# Minibinder variants against a t-SNARE coiled-coil homology domain

The target was a t-SNARE coiled-coil homology domain-containing protein from unclassified Deltaproteobacteria.

Target sequence: MSDARNLIGQTKKEIDALKLREKSDRTDVILTDIAKKTTTITNNLQDTAENLRIASENMQRLSDSLNRDPSQLIFSKPAPPRKPME

Starting binder sequence: MSALERLREAIRKLLEMAVEESRDLPPEARRIVLALVAGFILSLVDAHHREMLEKYGGLPEGKRMIEDVARASREFVEELYEEIKRR

The predicted pose of the binder on its target:
């Protein structure tokens, strides 16, 4: 959460700097374009969300295996045979 | 490539896209786009963290691993944001 507050503060600083450098009508055009570009880019969050789910799911499966039967680390059944020849 | 490495590269792609798509804007505006995209990624990480805690947070090891993924994700965003901002 502190990271989001830092980004908000940085955004405010950059908006202030933009207003000092640009005329007010040009600032409005630039802010509108910022919003459009940000929206377009954030429509591409799907890959990030999917990779986040995969990372979490892989770690949860390992935790579930250890919690259900920690003795498998010591007394595990023989490894399954390799896949049948195809 | 591990799932965490794939996540890091997905985050990098979005942040690089933020700079690439805003190349026609003044430097201050490009940094705003970059910061906003980073903020949305952090919001996604936070929402996912809450969802995983609701589903799997009842087990101590599950909770720990969920927190580890969230921490790694936030660190990726921070590191990549600062790296790309300095370009």
């Amino acid at each position: 959460m502190s990271d989001a507050r830092n980004l908000i503060g940085q955004t405010k600083k950059e908006i202030d700097a933009l207003k000092l450098r640009e005329k007010s009508d040009r600032t409005d055009v630039i802010l509108t374009d910022i919003a459009k570009k940000t929206t377009t880019i954030t429509n591409n969050l799907q890959d990030t969300a999917e990779n986040l789910r995969i990372a979490s799911e892989n770690m949860q499966r390992l935790s579930d295996s250890l919690n259900r039967d920690p003795s498998q680390l010591i007394f595990s059944k023989p490894a399954p045979p390799r896949k049948p020849m195809e | 490539m591990s799932a965490l490495e794939r996540l890091r590269e997905a985050i990098r792609k979005l942040l690089e896209m933020a700079v690439e798509e805003s190349r026609d804007l003044p430097p201050e505006a490009r940094r705003i786009v970059l910061a906003l995209v980073a903020g949305f990624i952090l919001s996604l990480v936070d929402a996912h963290h809450r969802e995983m805690l609701e589903k799997y947070g009842g087990l101590p090891e599950g909770k720990r691993m969920i927190e580890d993924v969230a921490r790694a994700s936030r660190e990726f965003v921070e590191e990549l944001y600062e790296e790309i901002k300095r370009r």

Every structure and every gain, loss or tie described here was computed rather than measured.

## 1. Position 28

The first replacement was E to Q at position 28, in binder helix 2, where the glutamate lay against target A17 and L18 and formed a salt bridge with R21. Predicted affinity fell sharply, and the starting sequence remained the working design. Glutamine keeps the shape without the charge, but no reliable pose emerged to show whether that mattered.

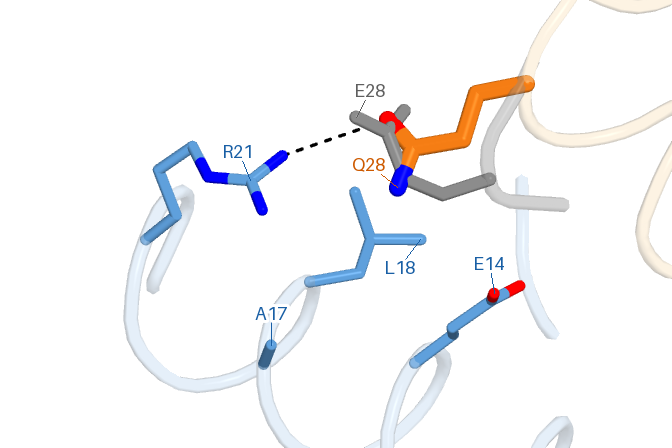
E to Q at position 28 near target E14, A17, L18 and R21, with the old side chain gray, the new one orange and target residues blue. In every panel, a dashed line is a polar contact in that particular model; the discussion ignores those that don't recur across predictions.

## 2. Position 28

The same glutamate, paired with target R21, was exchanged in an E to Y replacement at position 28. This variant ranked far worse and was dropped. Its placement on the target was uncertain, so crowding by the ring was only a possibility.

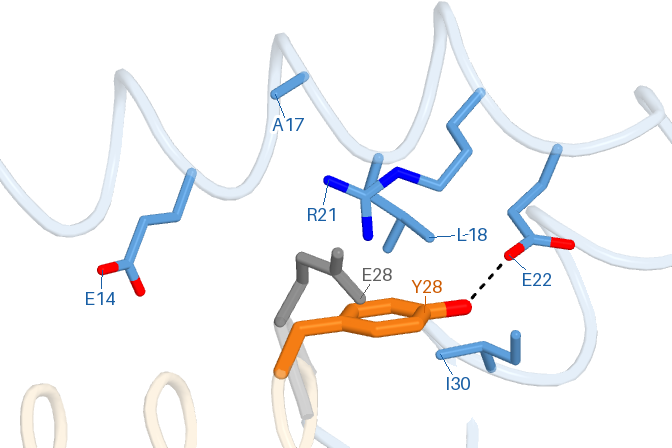
E to Y at position 28, with target E14, A17, L18 and R21.

## 3. Positions 25 and 28

L to F at position 25 altered a binder loop residue resting on target D33 and K37, while E to D at position 28 shortened the partner of target R21. The pair was far inferior by the score and was discarded. With no dependable pose, the effects of added bulk and shorter reach could not be separated.

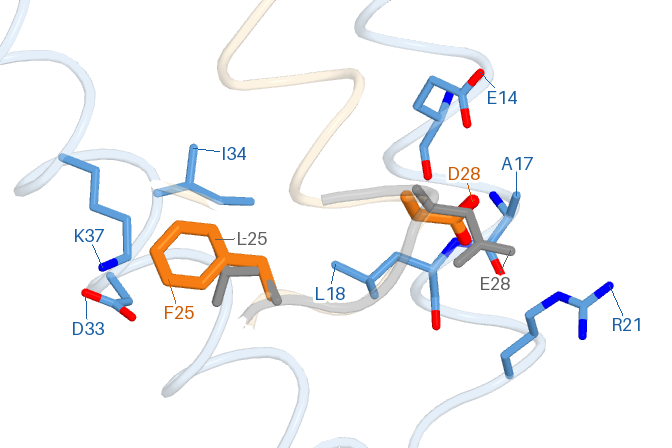
L to F at position 25 and E to D at position 28, overlaid on the earlier pose near target R21, D33 and K37.

## 4. Position 31

R to E at position 31 reversed a charge in binder helix 2 that had formed a salt bridge with target E14. Predicted affinity fell steeply, and the arginine stayed. The complex could not be modelled with confidence, though repulsion between the glutamates was a plausible cause.

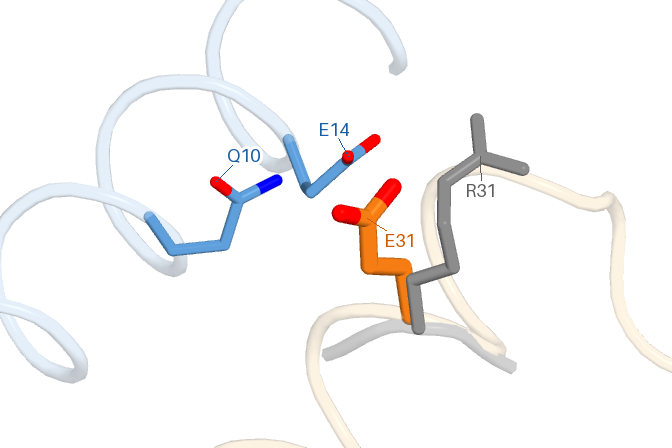
R to E at position 31, overlaid on the earlier pose beside target Q10 and E14.

## 5. Position 21

In binder helix 1, E21 touched target I41 and made a backbone hydrogen bond with K37. The replacement, E to R at position 21, ranked far worse and was not kept. No trustworthy pose resulted; a positive charge near target K37 may have been unfavorable.

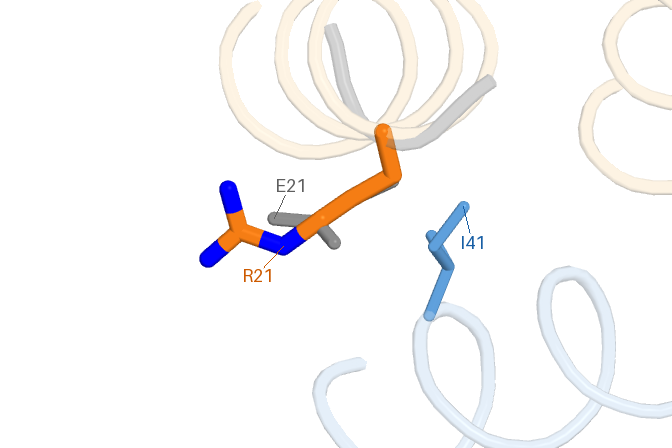
E to R at position 21, overlaid on the earlier pose beside target I41.

## 6. Position 39

G to I at position 39 added a side chain in binder helix 2, where glycine had only grazed target L7. Predicted affinity rose, and this variant became the working design. The isoleucine met target L7 and I8, and binder L42 gained contact with target A4. It probably filled empty space against this nonpolar patch, and replacing glycine may also have steadied the helix.

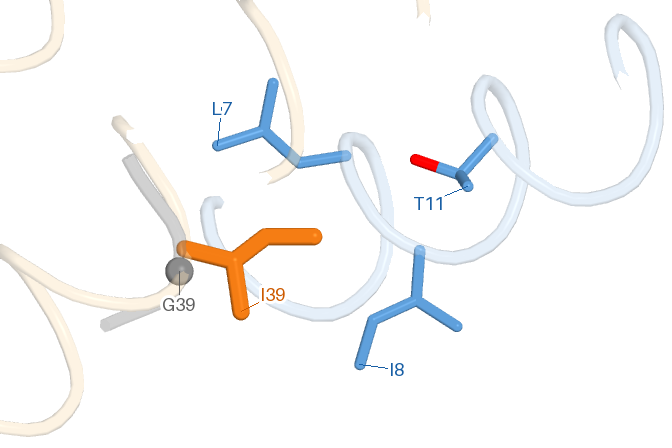
G to I at position 39, with target L7, I8 and T11.

## 7. Position 28

Next came E to L at position 28, where the working design's glutamate held its salt bridge to target R21. The variant ranked about level and was not adopted. Leucine lay against target E14, A17 and L18, while binder I32 also reached L18. The added packing may have offset the lost charge pair, which was dispensable in this background.

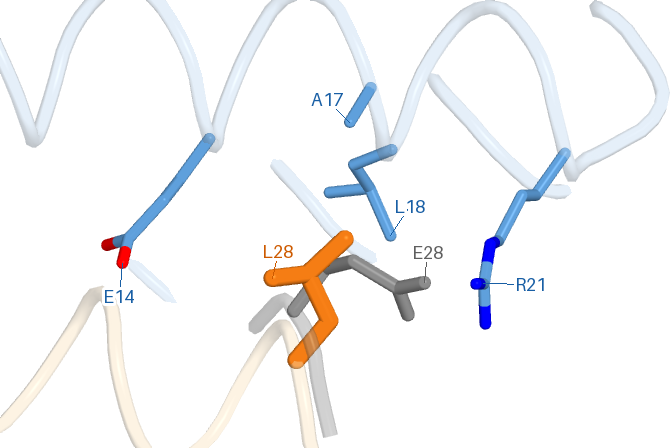
E to L at position 28, with target E14, A17, L18 and R21.

## 8. Positions 18 and 48

This variant combined A to I at position 18, at the fringe of target I41, with H to S at position 48. The binder's histidine had contacted target L52, R53 and S56, hydrogen bonding to the last. A large fall in predicted affinity left the working design unchanged. No pose was reliable; serine's short reach or crowding by isoleucine could have been responsible.

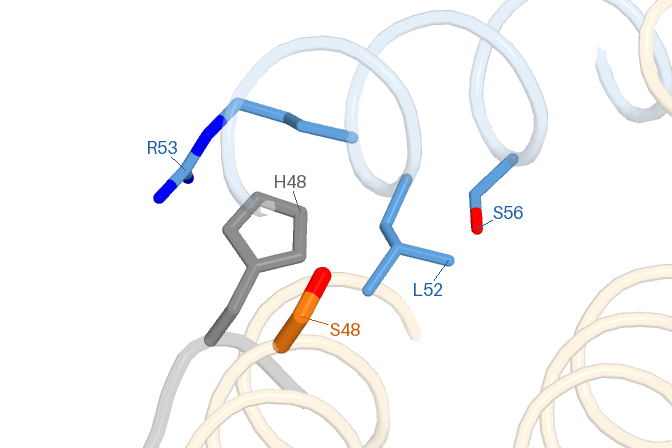
H to S at position 48, with target L52, R53 and S56.

## 9. Positions 17 and 45

M to V at position 17 shortened a helix 1 side chain lying on target I41 and N44, and V to L at position 45 enlarged a helix 2 residue that brushed target L52. Together they ranked far worse and were set aside. Valine lacks methionine's reach, but the uncertain pose allowed neither replacement to be singled out.

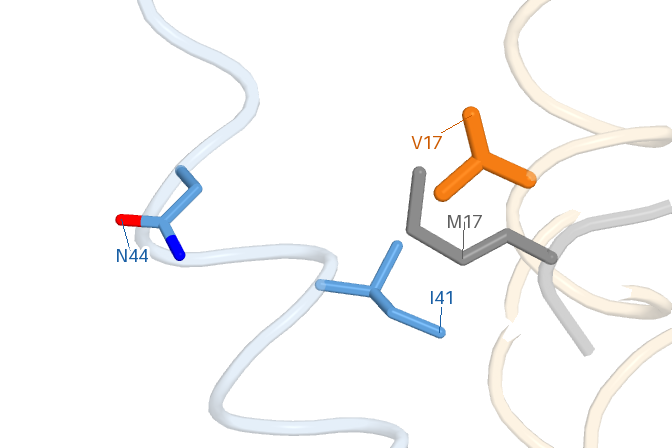
M to V at position 17, with target I41 and N44.

## 10. Position 11

I to V at position 11 trimmed a binder helix 1 residue in marginal contact with target T48. The variant was inferior by the score, so isoleucine stayed. Valine touched T48 just as lightly, and binder E78 gained contact with target D3. The contacts offered no clear explanation, though packing within the binder may have loosened.

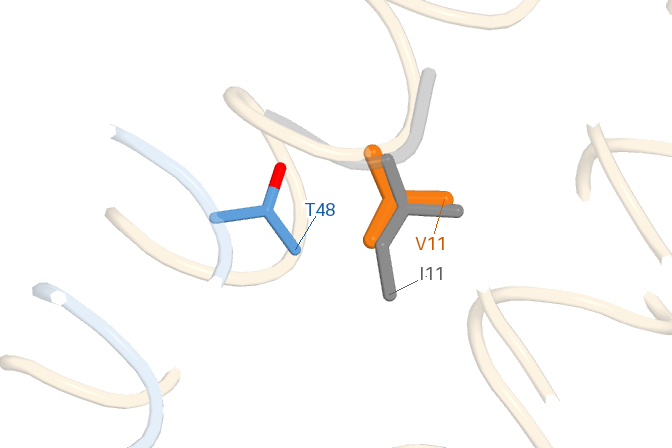
I to V at position 11, beside target T48.

## 11. Positions 6 and 28

R to A at position 6 shortened a helix 1 side chain that skimmed target N51, and E to V at position 28 removed the partner of target R21. Predicted affinity hardly moved, and neither replacement was carried forward. Alanine still skimmed N51, while valine touched target E14. Like leucine, valine appeared tolerable here, although opposing effects of the replacements could not be excluded.

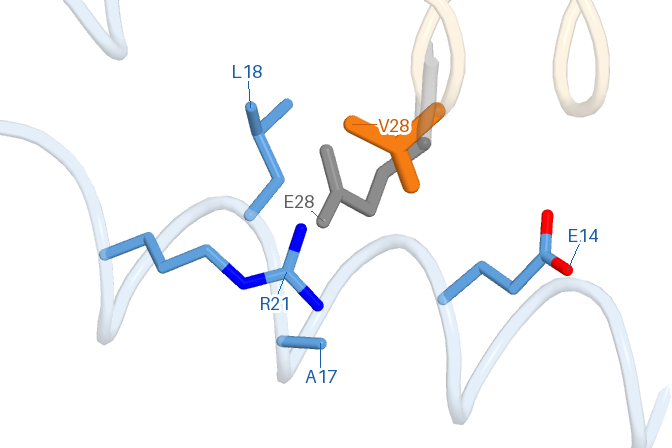
E to V at position 28, with target E14, A17, L18 and R21.

## 12. Positions 38 and 40

Binder helix 2 received A to R at position 38, previously in faint contact with target L7, and F to Y at position 40, which had rested on target T38 and T42. The variant ranked worse and was dropped.

Arginine lay on L7, and tyrosine kept both threonine contacts. Binder L44 gained target L52 and binder H48 hydrogen bonded to its backbone, but H48 lost packing with target R53 and S56, as did binder L42 with target A4. The helix may have shifted to accommodate either larger side chain.

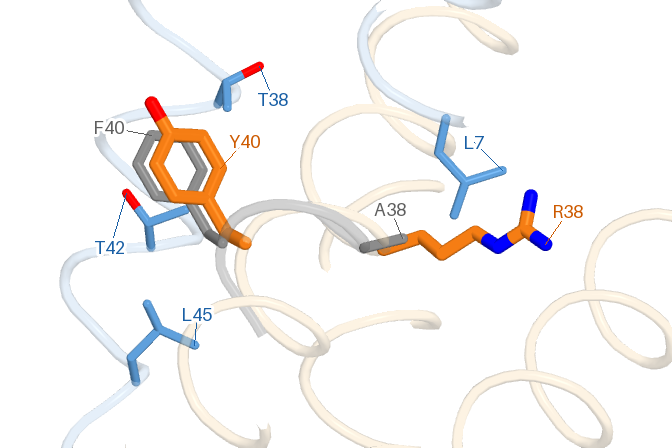
A to R at position 38 and F to Y at position 40, with target L7, T38, T42 and L45.

## 13. Positions 31 and 32

R to E at position 31, the partner of target E14, was joined by I to Y at position 32, which had sat among target E14, I15 and I34. Predicted affinity fell heavily, and both were discarded. There was no credible pose. The charge reversal alone had done similar damage earlier, so little could be inferred about tyrosine.

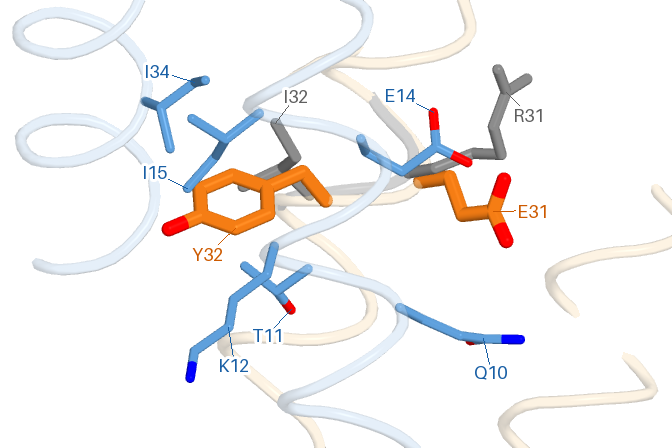
R to E at position 31 and I to Y at position 32, overlaid on the earlier pose near target E14, I15 and I34.

## 14. Positions 29 and 78

A to G at position 29 removed a helix 2 methyl group touching target I34, while E to D at position 78 shortened a helix 3 acid close to target D3. The variant was superior by the score, and both replacements entered the working design. Glycine scarcely reached I34, and aspartate made no persistent target contact. Reduced repulsion from D3 was a plausible reason, but neither replacement was tested alone.

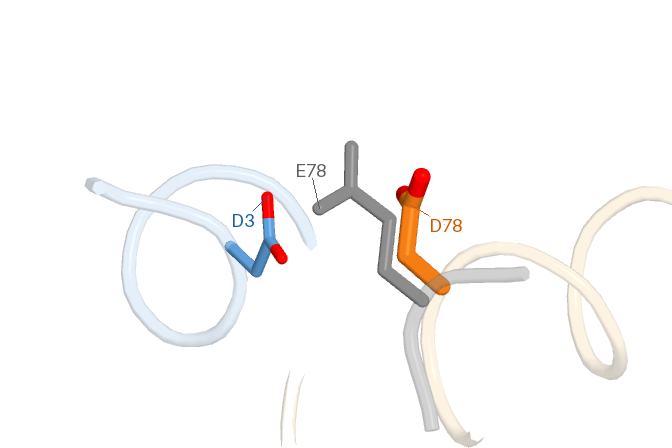
E to D at position 78, with target D3.

## 15. Positions 7 and 40

L to R at position 7 changed a helix 1 residue lying against target N51 and L52. It came with F to Y at position 40, the contact for target T38 and T42. This combination ranked far worse and was not retained.

Arginine touched L52 and hydrogen bonded to its backbone, while tyrosine traded T38 for target L45. Binder A3 lost target I54 and A55, and binder L14 moved from target N44 to T48. Despite new contacts, including binder A10 with target N51, a charge in this nonpolar face may have displaced helix 1. Tyrosine could also have contributed.

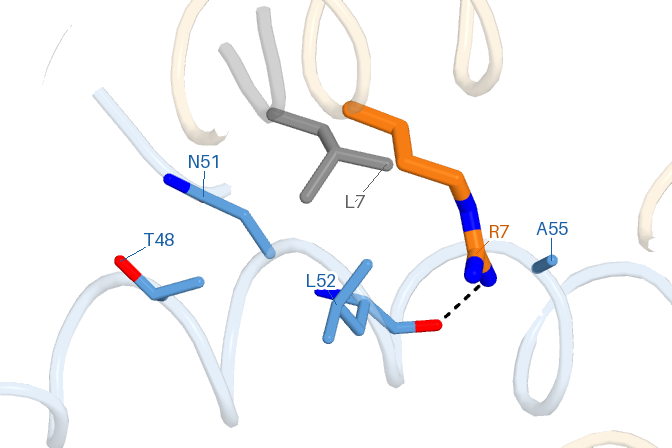
L to R at position 7, with target T48, N51, L52 and A55.

## 16. Position 68

D to E at position 68 lengthened a binder helix 3 residue with no lasting target contact. The ranking was essentially unchanged, and aspartate stayed. Glutamate also remained clear of the target, as expected for a conservative replacement outside the interface.

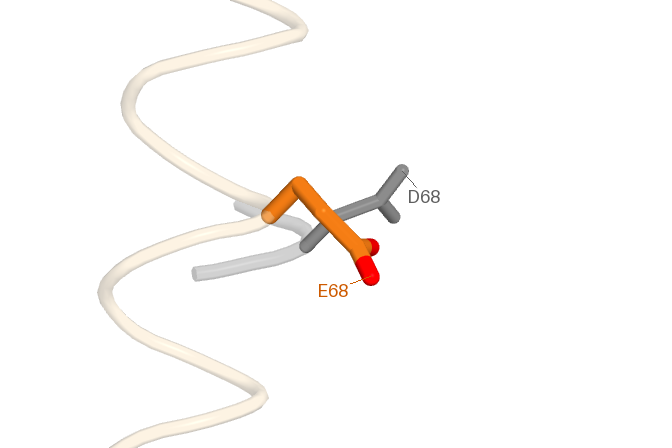
D to E at position 68, with no target residue near enough to draw.

## 17. Positions 24 and 33

D to S at position 24 replaced a binder loop acid that sat near target D33 and formed a salt bridge with K37. V to M at position 33 lengthened a helix 2 contact with target I34. Predicted affinity fell substantially, and the variant was dropped.

Serine hydrogen bonded to K37, and methionine spanned target I34, K37 and I41. Binder L25 traded target D33 for I34, while binder A10 and L36 lost target T48 and T38, respectively. The missing salt bridge, or methionine wedging the helices apart, might explain the decline.

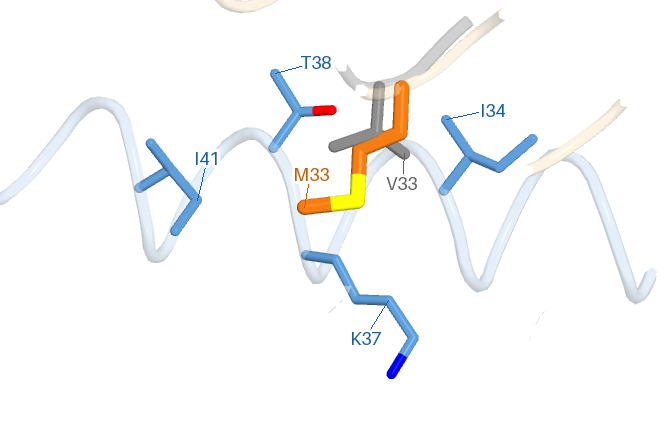
V to M at position 33, with target I34, K37, T38 and I41.

## 18. Positions 10 and 39

A to V at position 10 enlarged a helix 1 contact with target T48, and I to V at position 39 shortened the residue covering target L7 and I8. The variant was much inferior by the score and was discarded. Binder V10 still touched T48, but V39 no longer reached I8. That loss fitted the earlier benefit of isoleucine, though crowding at position 10 may also have mattered.

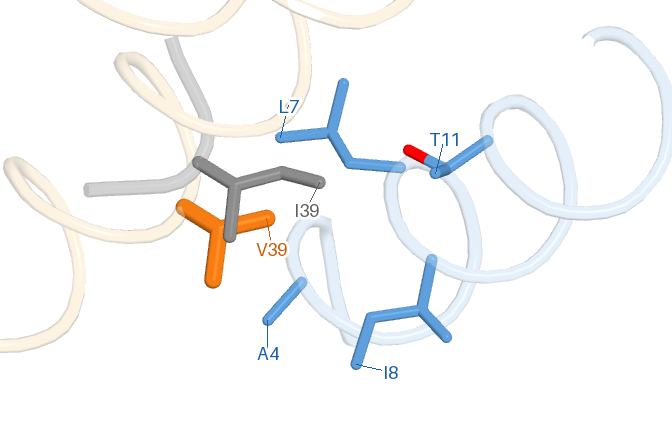
I to V at position 39, with target A4, L7, I8 and T11.

## 19. Positions 35 and 40

Binder helix 2 received A to L at position 35, where alanine had only brushed target L7 and T11, and F to H at position 40, where phenylalanine met target T38 and T42. Predicted affinity rose, and both replacements were kept.

Leucine settled against target L7, Q10 and T11, while histidine retained only T42. Binder E28 gained target A17 and L18, whereas binder L42 and Y81 lost target D3 and L7, respectively. Leucine probably filled spare room, and histidine may have suited the polar threonine, but their contributions were not separated.

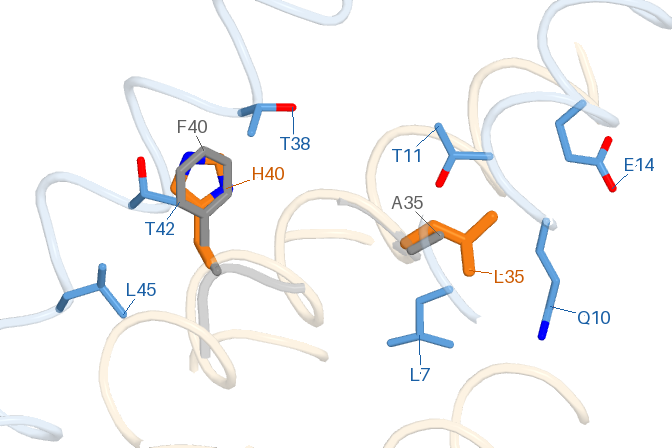
A to L at position 35 and F to H at position 40, with target L7, Q10, T11, T38 and T42.

## The final design and what the target favors

Variant 19 was the best overall, ranking far better than the start with a confidently predicted interface. It carried G29, L35, I39, H40 and D78.

Final binder sequence: MSALERLREAIRKLLEMAVEESRDLPPEGRRIVLLLVAIHILSLVDAHHREMLEKYGGLPEGKRMIEDVARASREFVDELYEEIKRR

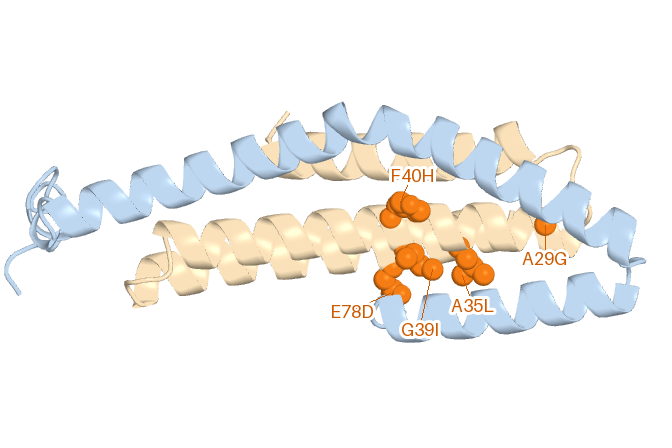
The final complex, with the target pale blue, the binder pale orange and side chains that differ from the start as orange spheres.

The predictions favored nonpolar side chains large enough to cover target L7, I8 and T11. Isoleucine at binder position 39 was the only replacement to help on its own, while leucine at 35 helped in company with histidine at 40. Elsewhere, the modelled interface rested on binder L7, A10, L14, M17 and L44 along target I41 to L52, binder I32, V33, L36 and V37 mainly around target I34 to I41, and binder M65 and V69 around target M59.

The favored polar arrangement kept binder R31 opposite target E14, binder E21 and D24 near target K37, and binder H48 hydrogen bonded to target S56, although positions 24 and 48 were changed only in pairs. Binder position 28 kept its glutamate opposite target R21. Leucine, and valine in a pair, were tolerated there once I39 was present, whereas glutamine and tyrosine fared badly in the starting background.

The predictions argued against charge reversal at binder positions 21 and 31 and against trimming I11. Less certainly, because the evidence came from paired replacements, they also disfavored shortening binder I39, M17 or H48, placing arginine at 7 or 38, and placing tyrosine at 40.